The binder covers a largely aromatic surface on an HNH endonuclease from Enterobacteriaceae, formed by a helix near the start of the chain, several strands and loops bearing charged side chains. The binder is a helical minibinder of 87 residues.

Target sequence: MKPWHEDVRRYFAEHLIYDESSDSLCWSDGESVTINTDDYGNKTFNIGRYTFYVKYVVWFLYHGYQSNKQIIHRNGNRADTRPKNLMQVRDFKRN

Starting binder sequence: MTQSEFDREARAFFRRLLREIRAVVRAGRGGSEEARARARRRLRELLRLSELYMLAARSANPDYDFSVAERLYRRFRRLLDRAFRAV

Predicted complex (target, then binder):
């Protein structure tokens, strides 16, 4: 996973809130973020050609850092982005 | 992606956002309190999408010339400010 630029991470931290009760991303003023679904069932946050996967944004907002590993869904439901359902998969080799 | 492809994508993105501004203003202007509130919330979302677009684009394309995208963004921001006052 390519690291986001620091300014993108700061923008997410300043303007997005993860609401655990609804498993949703909201803008800081309480409005829901418009979410799409990709061809594989993953929730995405699309800005023109640039795509952010909701599971990685939720991970960042919840844990305070961007995961550099693959994130999978424990229950197999790719629409369920609750932190309890997200698991990092370690690489065999560190680069 | 080439510099000209990047510029074309930026033009397409902001053209779409400007169309959304017009639709939002039409739906909210002169409407109920609820319709106007919905319009203002959508305009705020369009603002945030435009800001994040510029950040994402710079993050993904650090070596590109941004003069076209910056001009489009400034024009969009002026029209967005006008839209906020209209609804």

At the start, the binder's second helix lies across target Tyr11, Phe12, Ile47, Tyr50 and Phe52, with salt bridges to target Asp29 and Glu31 at one end. Its first helix reaches the target's Ile47 to Arg49 stretch.

Structures and outcomes here are all computed, not measured in an assay. Each variant carries mutations to the incumbent, the best binder so far, and is compared with it.

## Variant 1

The model estimates that F13L+E45D+R48Y+L52K greatly diminishes binding. It finds no reliable placement for the variant. Binder Leu52 normally sits among target Tyr11, Phe12, Phe45 and Ile47, a hydrophobic cluster that probably suits a charged lysine poorly. Binder Arg48 also gives up the charge that pairs with target Asp29, while the side chains facing target Ile47 and Thr34 shrink. No single mutation can be blamed.

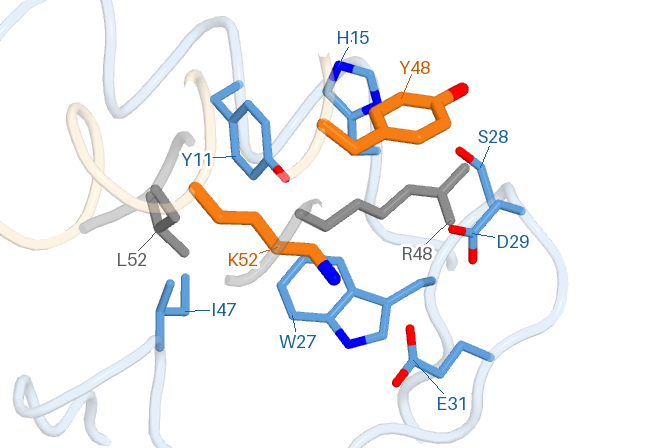
L52K and R48Y near target Tyr11, Trp27, Asp29 and Ile47, with old side chains in gray, new ones in orange and target residues in blue. Here and below, any dashes link polar atoms that lie close in one sampled model; a bond that most other predictions lack is treated as absent in the text.

## Variant 2

Y53F makes predicted binding weaker. In the binder's second helix, the phenylalanine rests against target Ile47 and Tyr50 just as the tyrosine does, so the contacts do not explain the drop. Only the hydroxyl is removed, which suggests it has some value at this position.

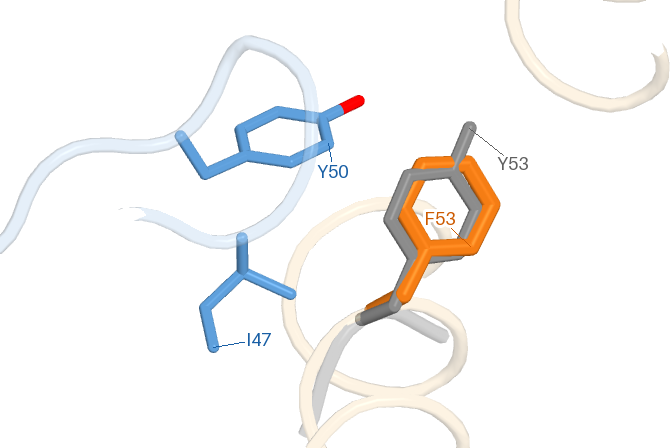
Y53F beside target Ile47 and Tyr50.

## Variant 3

With R41Q+E45Q+L55T+A57Y, modelled engagement with the target likely fades sharply. Binder Gln41 still touches target Glu31 but cannot form a salt bridge, and Gln45 loses the hydrogen bonds to target Thr34. Binder Thr55 meets target Asp7 and Val8 instead of Tyr11. The bulky new Tyr57 lies against target Tyr50, while binder Tyr53 loses that ring, and contacts with target Phe45 and Phe52 also go. Several disturbances may add up.

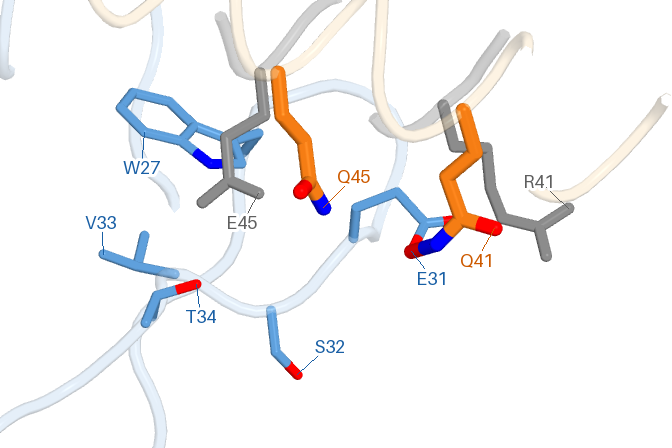
E45Q and R41Q near target Trp27, Glu31 and Thr34.

## Variant 4

E9F is predicted to bind about as well as the incumbent. This position in the binder's first helix leans on target Arg49 as either glutamate or phenylalanine, so it seems to need no particular charge. Elsewhere, binder Glu45 and Leu49 exchange their contacts with target Thr34 and Ile47 for Trp27. The starting design stays.

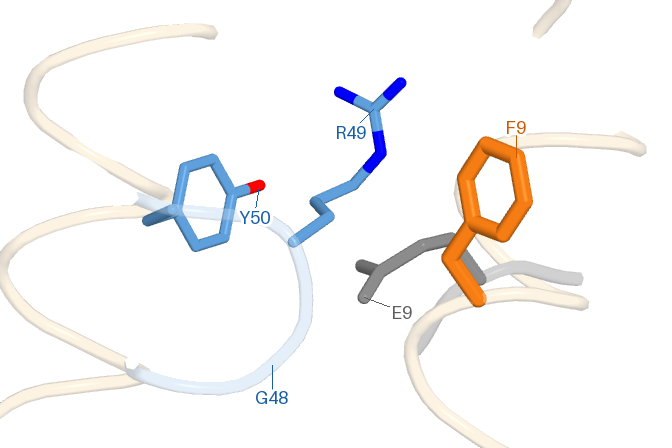
E9F beside target Gly48, Arg49 and Tyr50.

## Variant 5

The predicted binding outlook for F6Y+R41Y+R48K+Y53D is strongly negative. No dependable complex emerges. Aspartate at binder position 53 replaces a ring lying on target Ile47 and Tyr50 with a short, charged group, plausibly a poor exchange. Both binder arginines that pair with target Asp29 and Glu31 are also replaced, although lysine keeps one charge. Binder Phe6 only grazes target Tyr50 to begin with.

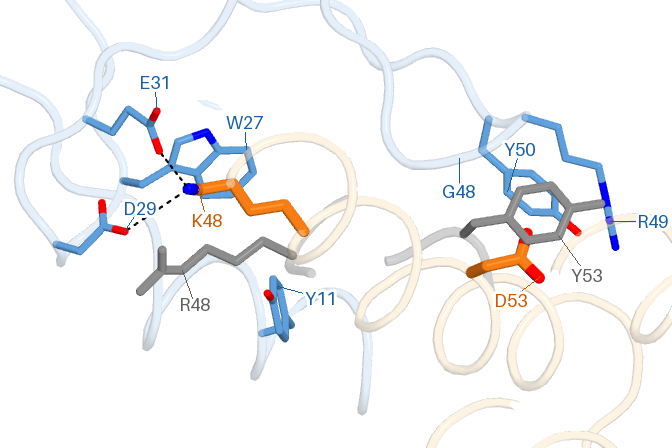
R48K and Y53D with target Trp27, Asp29, Glu31 and Tyr50.

## Variant 6

By the model's estimate, R48H+E51D+L55I+A57Q reduces binding severely. Its position on the target is uncertain. Binder Arg48, Glu51 and Leu55 all contact target Tyr11 in the incumbent, so that ring's partners change together. Histidine and aspartate may lack the reach of the residues they replace, and glutamine adds bulk where binder Ala57 meets target Tyr50.

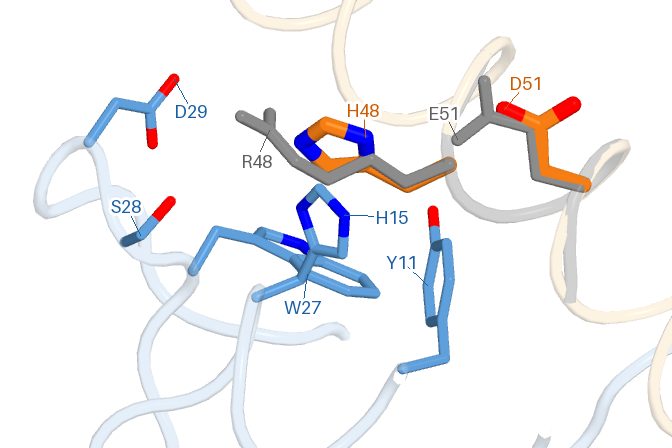
R48H and E51D near target Tyr11, Trp27 and Asp29, with the variant laid onto the earlier design's pose.

## Variant 7

R16K leaves predicted binding essentially no different. Neither side chain makes lasting contact with the target from this spot in the binder's first helix, and the charge is preserved. Binder Glu45 and Leu49 pick up target Trp27 while Ala56 loses target Phe52, with no apparent net effect. The mutation is not kept.

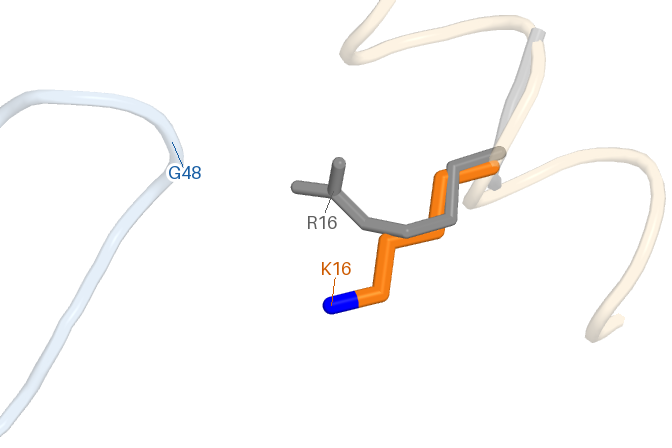
R16K with target Gly48.

## Variant 8

The S4A+R8A+A57L+S59Q variant's computed engagement likely falls a long way. Binder positions 4 and 8 have no stable target contacts before or after. Binder Gln59 touches target Trp4 and His5 but lacks the serine's hydrogen bond to the His5 backbone, and Leu57 puts a larger group against target Tyr50. Binder Glu45 also loses its bond to the target Thr34 backbone. The mutations at the interface are the likelier causes, though this variant cannot separate them.

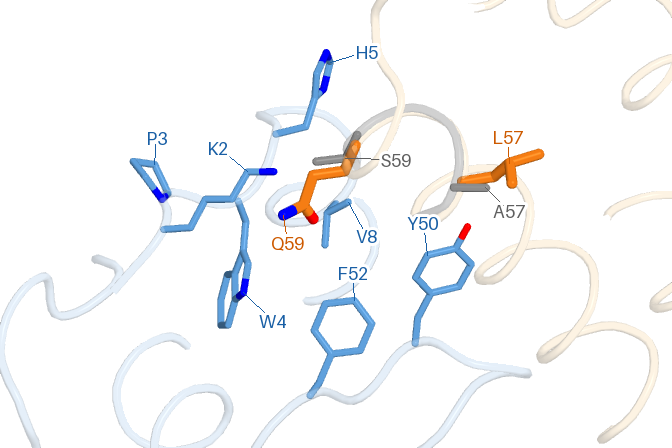
S59Q and A57L near target Trp4, His5, Tyr50 and Phe52.

## Variant 9

N61E is expected to bind better than the incumbent. Binder Asn61, in the loop after the second helix, hydrogen-bonds to target Tyr50. Glutamate keeps that bond, lies against the ring and adds a salt bridge to target Arg49, so its length and charge plausibly both help. The gain comes even though binder Glu45 loses its hydrogen bonds to target Thr34. This variant becomes the incumbent.

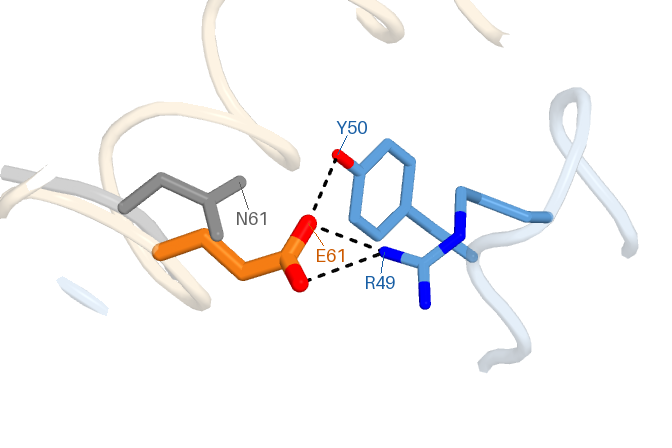
N61E beside target Arg49 and Tyr50.

## Variant 10

For M1D+F13L+L52M+A56L, the modelled outlook is very poor. The variant cannot be placed with confidence. Binder Leu52 and Ala56 sit in the middle of the interface, the latter against target Tyr50 and Phe52, and reshaping both may spoil the fit. The mutations also replace binder Met1, which touches target Arg49, and remove the ring covering target Ile47 and Gly48. Their separate effects are unknown.

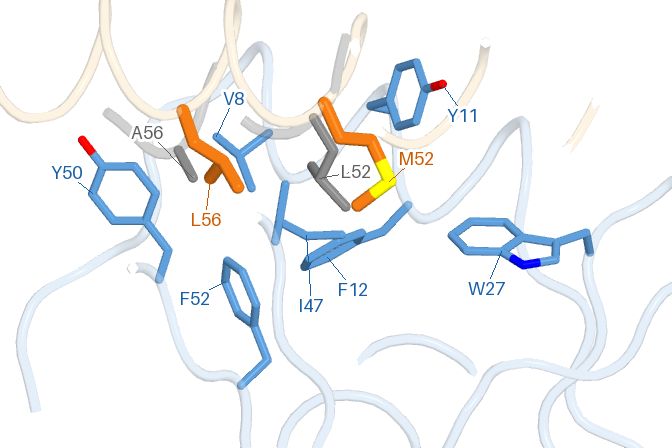
L52M and A56L among target Tyr11, Phe12, Ile47, Tyr50 and Phe52.

## Variant 11

The model estimates that F6L diminishes binding. Binder Phe6, in the first helix, only brushes target Tyr50, and leucine makes no consistent target contact. Binder Glu61 also loses its hydrogen bond and packing with Tyr50. The phenylalanine may support the binder's shape around that tyrosine, so a residue with little direct contact can still matter.

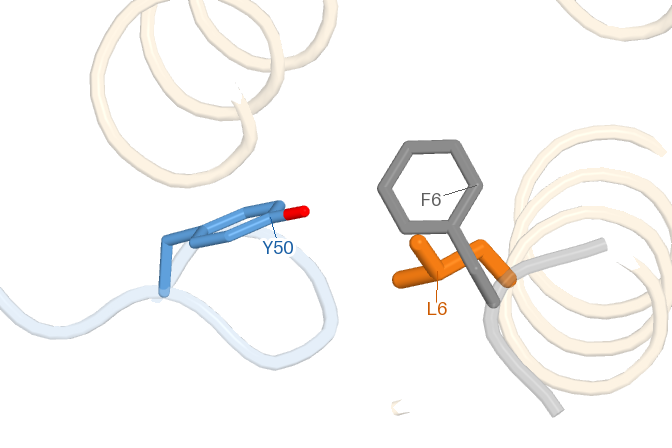
F6L near target Tyr50.

## Variant 12

E45K+L49E+R58K+A60F makes predicted binding stronger. At the end of the binder's second helix, Ala60 reaches only target Tyr50, whereas phenylalanine covers both Tyr50 and Phe52. That aromatic packing is the most plausible source of the gain, although it is not isolated. Binder positions 45 and 49 have only marginal contacts before and after, and position 58 has no steady ones.

Binder Leu55 gains target Asp7. Meanwhile binder Phe13 loses target Ile47, Arg41 packs less against target Glu31, and Arg48 drops its backbone hydrogen bond with target Tyr11. All four mutations pass into the new incumbent.

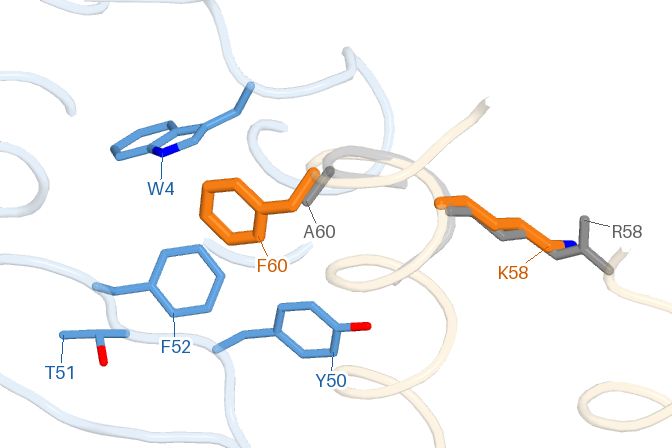
A60F and R58K near target Trp4, Tyr50, Thr51 and Phe52.

## Variant 13

With A57L, predicted engagement likely fades. Leucine touches target Tyr50 as alanine does, but neighboring binder Ala56 loses target Phe52. Gains elsewhere, including a salt bridge from binder Glu9 to target Arg49, do not compensate. The larger side chain may hold the helix off the aromatic patch, which could also contribute to the result of variant 8.

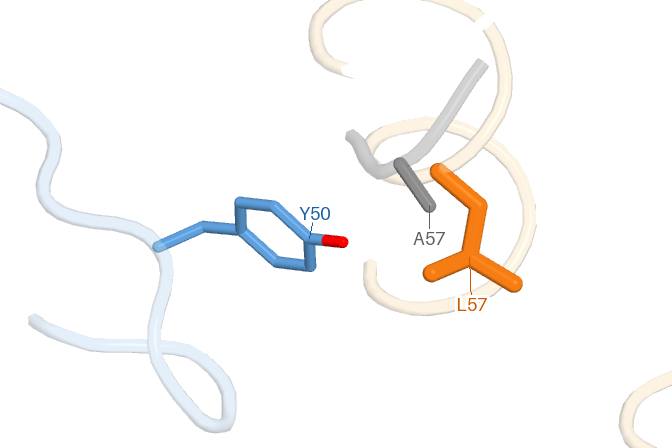
A57L against target Tyr50.

## Variant 14

A57W is computed to bind far worse than the incumbent. The large ring still contacts only target Tyr50, and the interface shifts around it. Binder Leu52 trades target Phe12 for Trp27, and Phe13 leaves target Gly48. New polar links from binder Glu9 and Tyr53, to target Arg49 and the Gly48 backbone, do not make up for this. Every larger residue tried at position 57 so far accompanies a predicted loss, suggesting little room there.

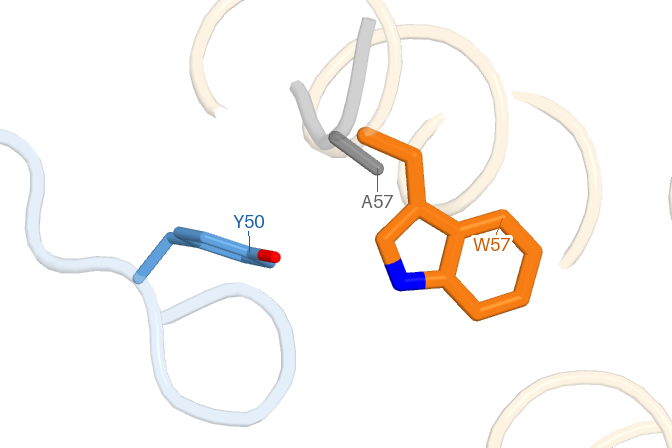
A57W against target Tyr50.

## Variant 15

The predicted outlook for F13E+R41Q+K45R+A56M is negative. Binder Glu13 loses the phenylalanine's contact with target Gly48. Binder Gln41 swaps the salt bridge to target Glu31 for a hydrogen bond to the Asp29 backbone, while binder Arg45 and Arg48 take over Glu31. Binder Met56 adds target Ile47 to its contacts, but Leu52 again moves from target Phe12 to Trp27, and binder Met1 leaves target Arg49. The added salt bridges may not offset the disturbed packing.

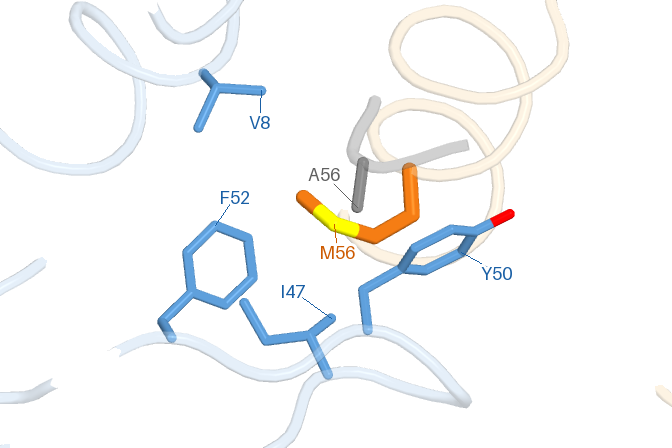
A56M among target Val8, Ile47, Tyr50 and Phe52.

## Variant 16

In the model's estimate, S59Q does not appreciably change binding. Binder Ser59 hydrogen-bonds to the backbone of target His5. Here glutamine keeps that bond, adds one to the target Pro3 backbone and rests on target Trp4. Elsewhere binder Phe13 regains target Ile47 and Leu52 loses target Phe12. Either polar residue seems acceptable, which makes S59Q a less likely cause of the drop in variant 8. Serine stays.

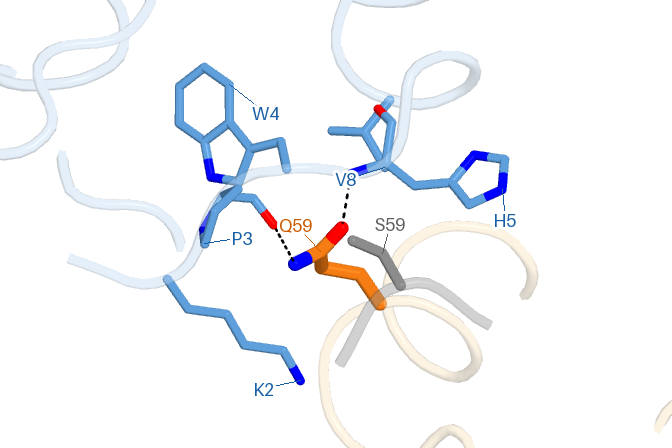
S59Q beside target Pro3, Trp4 and His5.

## Variant 17

E61A makes little difference to predicted binding. Alanine gives up the salt bridge to target Arg49 and the hydrogen bond to target Tyr50, keeping only a faint contact with the ring. However, binder Glu9 gains a hydrogen bond to the Arg49 backbone, and binder Phe13 and Glu49 settle on target Ile47. These contacts, or the presence of binder Phe60, may explain why the glutamate that helps in variant 9 is now dispensable. The incumbent retains Glu61.

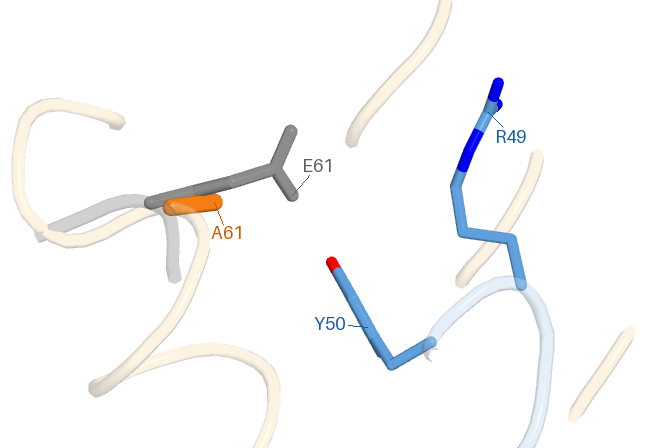
E61A beside target Arg49 and Tyr50.

## Variant 18

The R41H+Y53L+L55H+F60M variant's modelled engagement likely weakens drastically. No trustworthy bound arrangement is found. The binder loses both Tyr53 and Phe60, rings that contact target Tyr50. Histidines replace the arginine paired with target Glu31 and the leucine resting on target Asp7 and Tyr11. Losing aromatic packing and a charge pair together is a plausible cause, with the shares unknown.

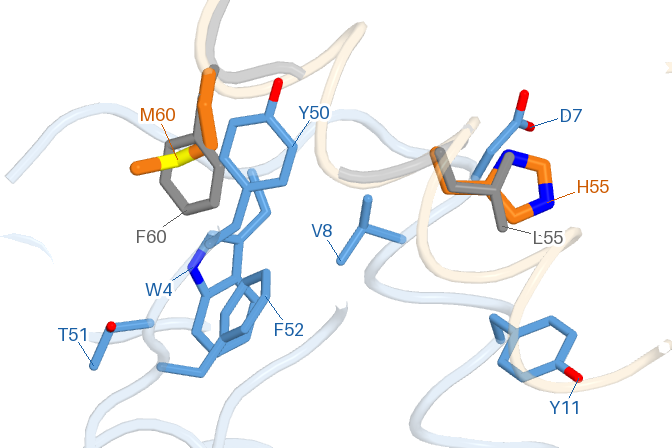
L55H and F60M near target Asp7, Tyr11, Tyr50 and Phe52.

## What the predictions favor

The best design is variant 12, which carries E45K+L49E+R58K+A60F+N61E relative to the start. It is predicted to bind far better than the starting design, and its modelled interface is a confident one.

Final binder sequence: MTQSEFDREARAFFRRLLREIRAVVRAGRGGSEEARARARRRLRKLLRESELYMLAAKSFEPDYDFSVAERLYRRFRRLLDRAFRAV

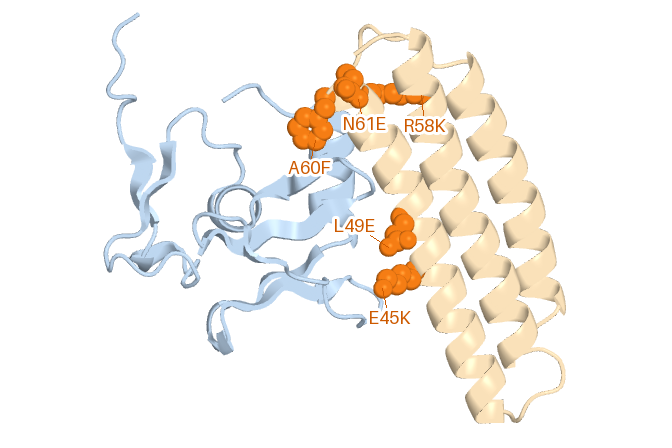
The whole final complex, with the target in pale blue, the binder in pale orange and side chains that differ from the start as orange spheres.

The predictions favor a second helix that fits closely over the target's aromatic residues. Around target Tyr50 and Phe52, that means tyrosine at binder position 53, alanine at 57, probably alanine at 56 and probably a large aromatic at 60, supported by Phe6 from the first helix. Binder Leu52 covers target Tyr11, Phe12 and Ile47, with Glu51 and Leu55 also on Tyr11, and Phe13 rests on target Gly48. Binder Arg41 and Arg48 complement target Glu31 and Asp29. Every variant altering these last six positions fares worse in the model, though always with several mutations at once.

The edges look more forgiving. Binder position 9 accepts glutamate or phenylalanine, 16 either arginine or lysine, and 59 serine or glutamine. Glutamate at 61 is favored over asparagine, although alanine does as well in the final design.

The clearest things to avoid are bulk at binder position 57, removal of the Tyr53 hydroxyl and shrinking Phe6 to leucine. Charged residues at binder positions 52 and 53 also look risky, and the predictions give no reason to trade the central packing for extra salt bridges.